# An antibody Fv against ATG27

The binder covers a patch of autophagy-related protein 27 (ATG27) from Vanderwaltozyma polyspora that runs from a basic, asparagine-rich N-terminal stretch to nearby loops and strands bearing acidic side chains. All structures and binding effects here are computed predictions, not experimental findings.

Target: LKCANNRVLRKYHIDKHSAKKSVARDTPPSKTTEKWYVNPCEEHPADDIYDGCDKSDDICGIVMVDLPVFNKDPFVIKRIEATDMASFTATEESNALVLRYTGISWGQNMVAANIRYFCDKNSNEDEITSSIWANNDISIIIKGPSGCKK

Starting Fv: VH: QVQLVQSGAEVKKPGSSVKVSCKASGYTFTEYWMNWVRQAPGQGLEWIGIIYPGDSDTRYNAKFQGRVTITVDKSTTTAYMELSSLRSEDTAVYFCARLEFEGWKEAFDIWGQGTTVTVSS VL: DIQMTQSPSSLSASVGDRVTITCKASQSIRSYVAWYQQKPGKAPKFLIYAASSLQSGVPDRFSGSGSGTDFTLTISSLQPEDFATYFCQQYYSYPYTFGQGTKLEIK

In silico complex, binder last:
Amino acid sequence: LKCANNRVLRKYHIDKHSAKKSVARDTPPSKTTEKWYVNPCEEHPADDIYDGCDKSDDICGIVMVDLPVFNKDPFVIKRIEATDMASFTATEESNALVLRYTGISWGQNMVAANIRYFCDKNSNEDEITSSIWANNDISIIIKGPSGCKK
Amino acid sequence: QVQLVQSGAEVKKPGSSVKVSCKASGYTFTEYWMNWVRQAPGQGLEWIGIIYPGDSDTRYNAKFQGRVTITVDKSTTTAYMELSSLRSEDTAVYFCARLEFEGWKEAFDIWGQGTTVTVSS
Amino acid sequence: DIQMTQSPSSLSASVGDRVTITCKASQSIRSYVAWYQQKPGKAPKFLIYAASSLQSGVPDRFSGSGSGTDFTLTISSLQPEDFATYFCQQYYSYPYTFGQGTKLEIK
Repeated sequence: LKCANNRVLRKYHIDKHSAKKSVARDTPPSKTTEKWYVNPCEEHPADDIYDGCDKSDDICGIVMVDLPVFNKDPFVIKRIEATDMASFTATEESNALVLRYTGISWGQNMVAANIRYFCDKNSNEDEITSSIWANNDISIIIKGPSGCKK
Repeated sequence: QVQLVQSGAEVKKPGSSVKVSCKASGYTFTEYWMNWVRQAPGQGLEWIGIIYPGDSDTRYNAKFQGRVTITVDKSTTTAYMELSSLRSEDTAVYFCARLEFEGWKEAFDIWGQGTTVTVSS
Repeated sequence: DIQMTQSPSSLSASVGDRVTITCKASQSIRSYVAWYQQKPGKAPKFLIYAASSLQSGVPDRFSGSGSGTDFTLTISSLQPEDFATYFCQQYYSYPYTFGQGTKLEIK
């Protein structure tokens, strides 16, 4: 009941939505694909999530590399999963609902995730509009109904 | 200093109603969920329902839906639970309990002393 | 409804013993489990949240573990004040449900 009872999250429509995005980058001689899934409230998991993600993940990120010059199948180089094993806080900034996850394990590293929700009253779905790495932190921006107050 | 003080014991006949009060003090009443939980003699705990005093958002265990009403009075910082159409199996100690919530934490951290309700003919 | 099944239902132990109490959920509830201690005639006392996180002021001889469906409460060296009934509780979904309790008695 993480979202239903949270003093911050209960003010928002966040309990009804998930978001997915796949971003391809051309990084010669390779191609890189980032696949992101965000569903902090667990109540409305996406019907079709990326292979290697779990519907119970709050955040799942998969980074794949494709080396077409070598006729090799794409392979995963990074997998990020935020679950109840990570620390979690929810706060409000002036124009955004912010979720912070810390203590996310990635190989020998610890990473943090910052999810910023901005309200878009004209949309029925959440959209990931940005996914940016800075050091070991991933910042994800979502626009949609989840960022709108009830 | 955080305290929940409940009304006194009740003896009721089958078919009647009981209303138990829970006076909160020592914290901001409107900022914490309030729950009602009961315990029949020699048995475990059974959750009845929850209310958020700030906006009266209320949820019930389906087992009690239609027979229970949970309310608050913000001016007296008091929660109430009313159970109607009483039966002998409703004989129990009734507790109010505050829900503490932060991050992944969710638990009943402060409990009232309990109110014994006895239903007998 | 998610059922929480505790075992054993009762347990006799001596001061200084290590005690383990188990709780099984009827479906996966991840780590959404709390543990409570209750003495006769008293309201329950909150001990552990998120399966393994100790509430402030709870002695460190208490510990919890588990994820998914199987959870344990352990008391590493039993003290006289620990003789009580212990309950697990799930908070994964409504309704909140409790285990039947484990009564811990002095041997």

Numbering is sequential along each chain. Binder residues are marked heavy or light, and the rest belong to the target. Each design is built on the template, the best design so far.

## The light-chain face and nearby heavy loops

The first mutation, light A50K, replaces a CDR-L2 alanine with no lasting target contact. Against the template, the variant is predicted to bind more weakly. It has no reliable pose, so contacts cannot explain the loss.

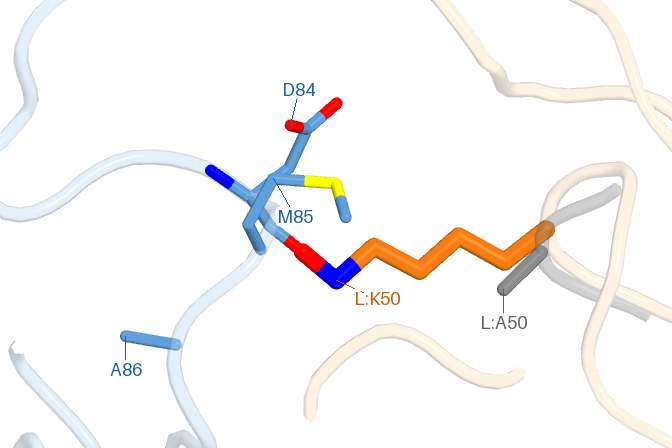
Light A50K near target Asp84, Met85 and Ala86, with the old side chain gray, the new one orange and the target blue. The close-ups each come from a single predicted structure, whose polar contacts are dashed; a bond that most other predictions lack is treated as absent in the text.

In light R30H + light Y94F, the original arginine forms a salt bridge with target Glu42 and hydrogen-bonds to the Ser56 backbone. The tyrosine rests on target Leu1 and hydrogen-bonds to Asn5. Here predicted binding is sharply down. No dependable pose emerges, but histidine is shorter and mostly neutral, and phenylalanine lacks the hydroxyl, so either could cost polar contacts.

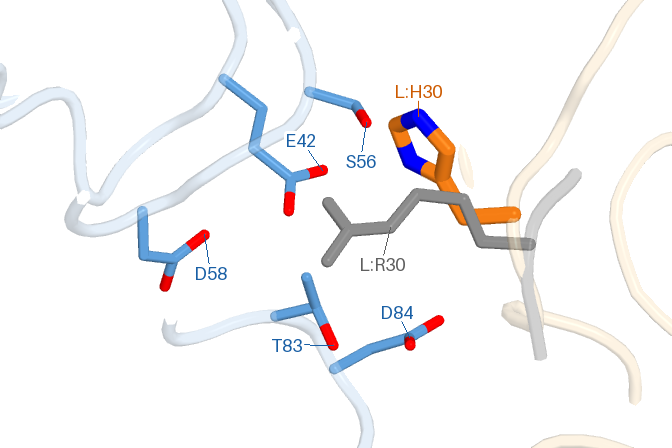
Light R30H with target Glu42, Ser56 and Asp84.

Heavy K105Y + light S31Y replaces a lysine without steady contacts and a serine hydrogen-bonded to target Asp84. The pair leaves the modelled hold looser than the template's. Tyrosine may be too bulky for the serine's place, though the pose is uncertain and neither mutation is isolated.

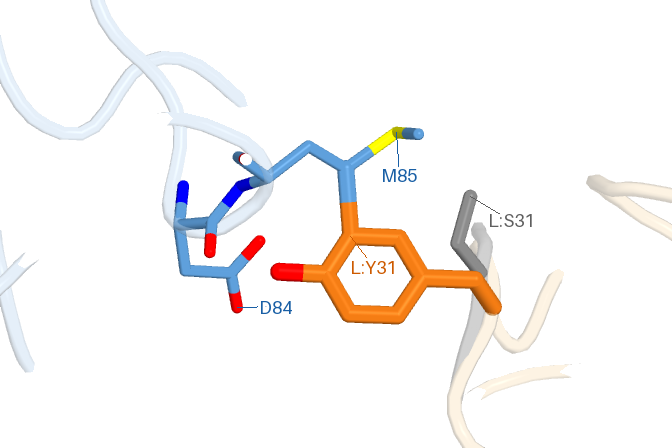
Light S31Y with target Asp84 and Met85.

Heavy E31D + light A50K shortens a glutamate whose backbone hydrogen-bonds to target Arg7 and again replaces the noncontacting alanine. In the prediction, this binder probably underperforms the template. Without a trustworthy pose the cause stays open, and the starting Fv remains the template.

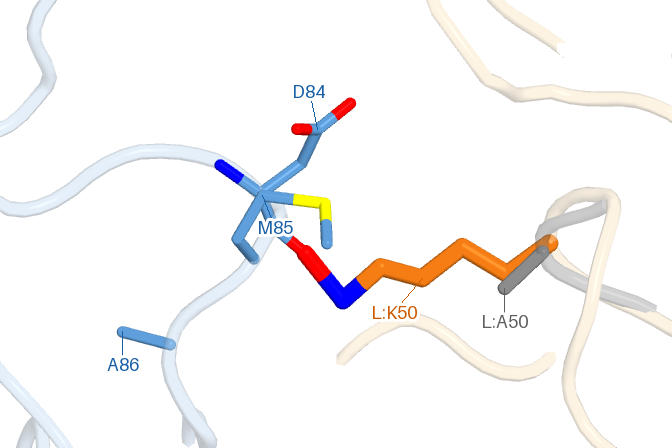
Light A50K with target Asp84, Met85 and Ala86.

## Heavy loops over the N-terminal stretch

Heavy Y52W + heavy F101V changes a CDR-H2 tyrosine lying against target Arg10 and a CDR-H3 phenylalanine covering Lys2, Asn5 and Asn6, its backbone bonded to Arg7. The variant is predicted to bind tighter and becomes the template.

Heavy Trp52 spans target Arg7 and Arg10, heavy Val101 keeps only Asn5, and heavy Glu31 gains a salt bridge to Arg7. A broad indole plausibly suits arginine's flat, charged group, but the credit belongs to the pair.

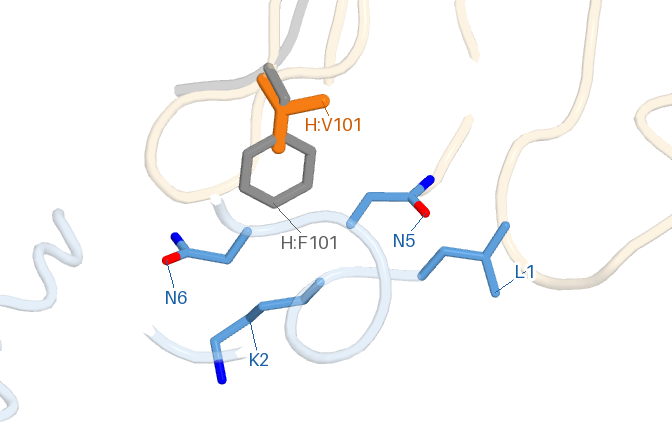
Heavy F101V with target Leu1, Lys2, Asn5 and Asn6.

Heavy V101Q puts an amide where valine touches target Asn5. The computed call is that binding is flat, so valine stays. Glutamine adds hydrogen bonds to target Asn6 and the Lys2 backbone, which may only repay the cost of stripping water from the amide.

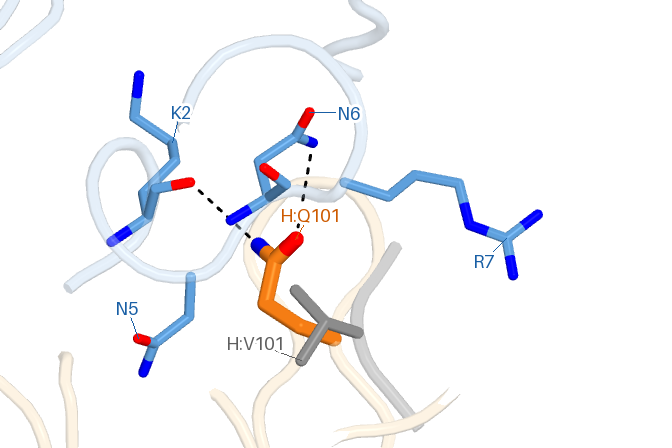
Heavy V101Q with target Lys2, Asn5, Asn6 and Arg7.

## CDR-H3 against target Phe88

Heavy W104F shrinks a tryptophan that sits against target Lys2, Asp58, Thr83, Asp84 and Phe88 and hydrogen-bonds to the Ala86 backbone. It leaves the predicted hold as it was. Phenylalanine loses that bond and the Asp58 and Thr83 contacts but packs against Ala86 and Tyr101, while light Arg30 pairs with Asp84, perhaps an even trade.

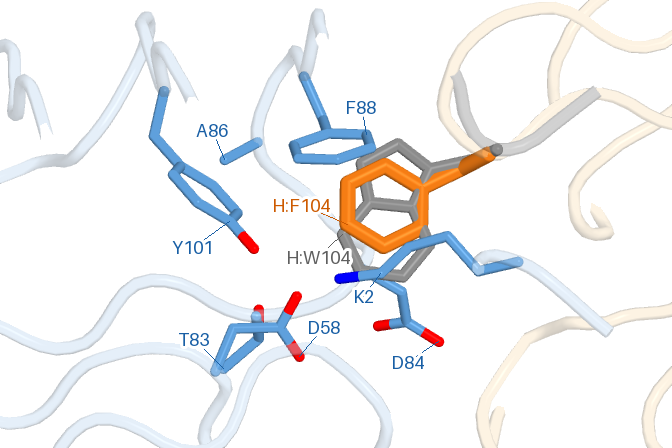
Heavy W104F with target Lys2, Asp84, Ala86, Phe88 and Tyr101.

Heavy W104F + heavy A107Y replaces the same tryptophan and an alanine with no regular target partner. This binder is expected to perform like the template, which is retained. Heavy Phe104 occupies the tryptophan's site, while heavy Tyr107 finds no stable contact, so its bulk seems to add nothing.

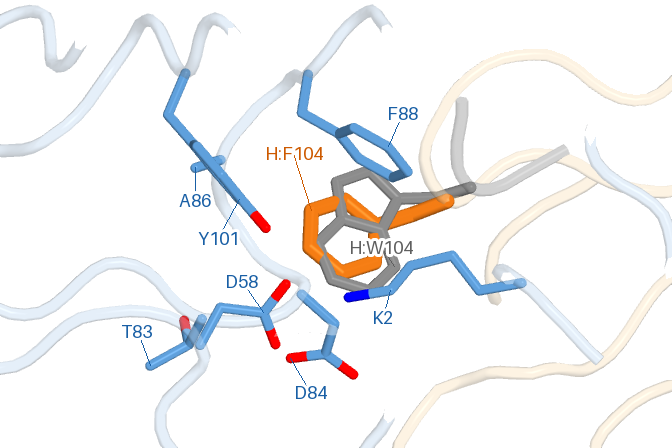
Heavy W104F with target Asp58, Thr83, Phe88 and Tyr101.

## Around target Asn5

Heavy I50Q + light A34N introduces amides in CDR-H2 and CDR-L1, where neither old residue consistently touches the target. Against the template, the variant is modelled as binding tighter, and both mutations are carried forward.

Heavy Gln50 only grazes target Asn5, and light Asn34 still lacks a steady contact. Heavy Leu99 gains packing against Asn5, and heavy Val101 against Asn6. The loops may settle differently, but the direct contacts do not explain the gain.

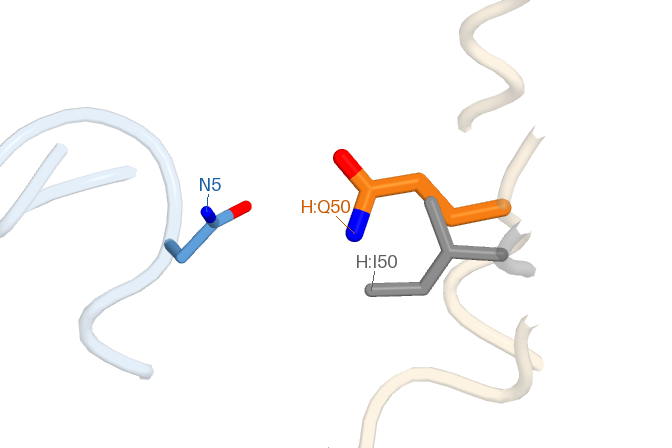
Heavy I50Q with target Asn5.

Heavy E106F removes a CDR-H3 glutamate that touches target Leu1 and hydrogen-bonds to Asn5. Predicted binding is slightly down, and the glutamate stays. The ring lies against target Lys2, Asn5 and Asn6 but cannot supply the hydrogen bond, and heavy Trp33 loses its Asn5 contacts too. Contacts gained nearby may partly compensate.

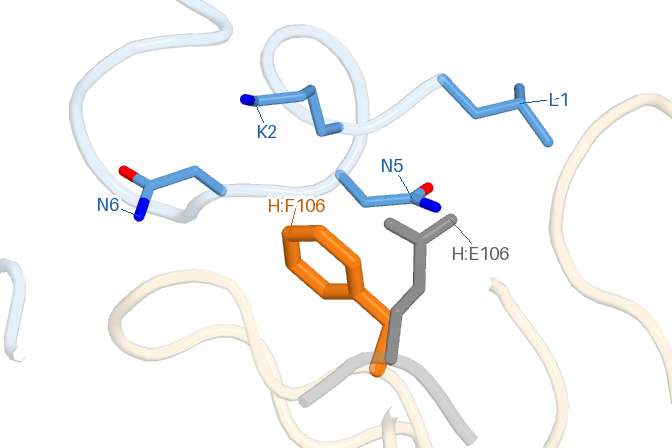
Heavy E106F with target Leu1, Lys2, Asn5 and Asn6.

## Around target Asp84

Light A50K is now made on the current template, where the alanine still has no lasting contact. It leaves the predicted hold slightly tighter and is adopted. The lysine lies along target Asp84 and hydrogen-bonds to its backbone, a reach alanine lacks. Since this mutation lowers predicted binding in the starting Fv, its value apparently depends on the intervening changes.

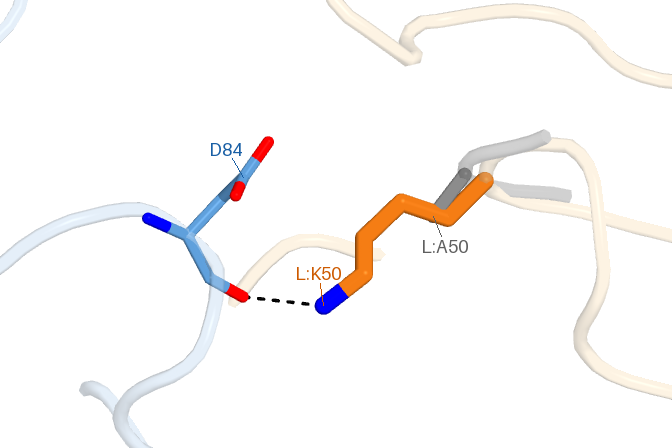
Light A50K with target Asp84.

Heavy E31D + heavy W104F alters the glutamate salt-bridged to target Arg7 and the tryptophan beside Asp84 and Phe88. The binder is predicted to perform like the template and is not kept. Heavy Asp31 scarcely reaches Arg7, while heavy Phe104 adds Tyr101 and light Arg30 pairs with Asp58. The lost bridge may be compensated, or simply worth little.

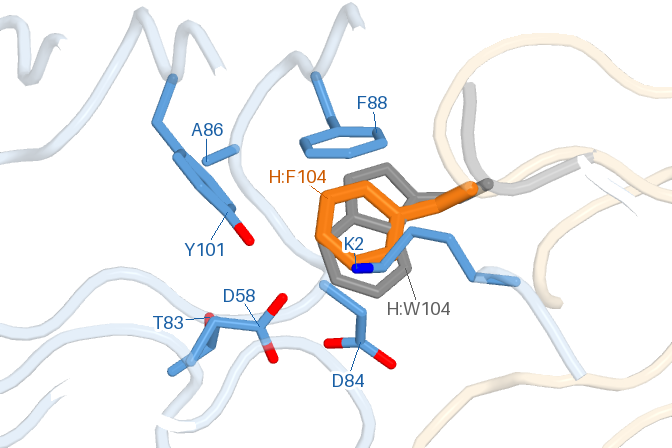
Heavy W104F with target Asp58, Asp84, Phe88 and Tyr101.

Heavy W104F alone replaces that tryptophan, with its bond to the target Ala86 backbone, on the same template. Computed binding is flat again, and tryptophan stays. Phenylalanine covers much the same surface, suggesting that aromatic packing matters more than the indole's hydrogen bond. Comparison with the previous design also implies that heavy E31D costs little here.

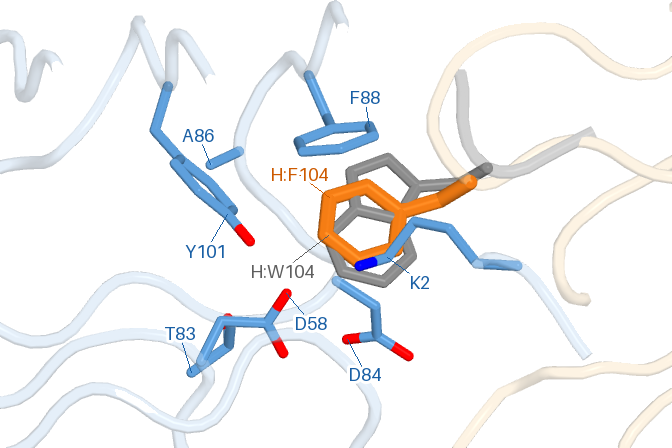
Heavy W104F with target Lys2, Ala86, Phe88 and Tyr101.

## CDR-L3 at target Leu1

Light Y91V changes a tyrosine that meets target Leu1 through a backbone-to-backbone hydrogen bond. The variant is predicted to bind more weakly than the template and is dropped. That bond survives, but heavy Trp104 loses contact with target Asp58 and Thr83. The tyrosine ring may therefore help by bracing CDR-H3.

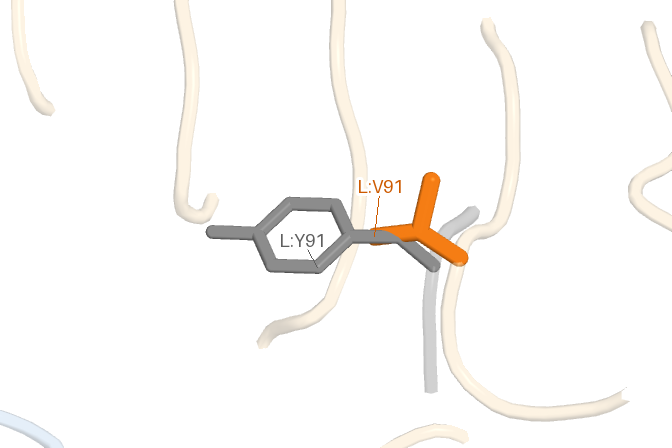
Light Y91V, with no target residue close enough to draw.

## The whole interface

The best design carries heavy I50Q + heavy Y52W + heavy F101V + light A34N + light A50K. It is predicted to bind far better than the starting Fv, with moderate confidence in the modelled interface.

Final Fv: VH: QVQLVQSGAEVKKPGSSVKVSCKASGYTFTEYWMNWVRQAPGQGLEWIGQIWPGDSDTRYNAKFQGRVTITVDKSTTTAYMELSSLRSEDTAVYFCARLEVEGWKEAFDIWGQGTTVTVSS VL: DIQMTQSPSSLSASVGDRVTITCKASQSIRSYVNWYQQKPGKAPKFLIYKASSLQSGVPDRFSGSGSGTDFTLTISSLQPEDFATYFCQQYYSYPYTFGQGTKLEIK

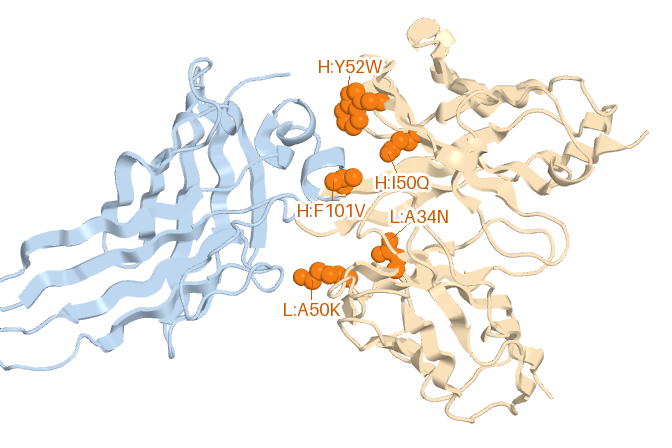
The final complex, with the target pale blue, the binder pale orange and side chains that differ from the start as orange spheres.

The predictions favor aromatic and acidic partners for target Arg7 and Arg10: heavy Trp33 and Trp52, with heavy Glu31, Asp55 and Asp57. They favor hydrogen-bonding partners around target Asn5, supplied in the final model by heavy Gln50, heavy Glu106, light Tyr94 and light Tyr96. Long, basic side chains at light 30 and, in the later template, light 50 suit the region of target Glu42 and Asp84. Several of these preferences rest on modelled contacts or paired mutations alone.

Heavy 104 accepts tryptophan or phenylalanine, and heavy 101 valine or glutamine. The predictions argue against shrinking light Tyr91 to valine and, mildly, against phenylalanine at heavy 106. They also disfavor heavy K105Y + light S31Y and especially light R30H + light Y94F, both of which alter the light chain's polar contacts.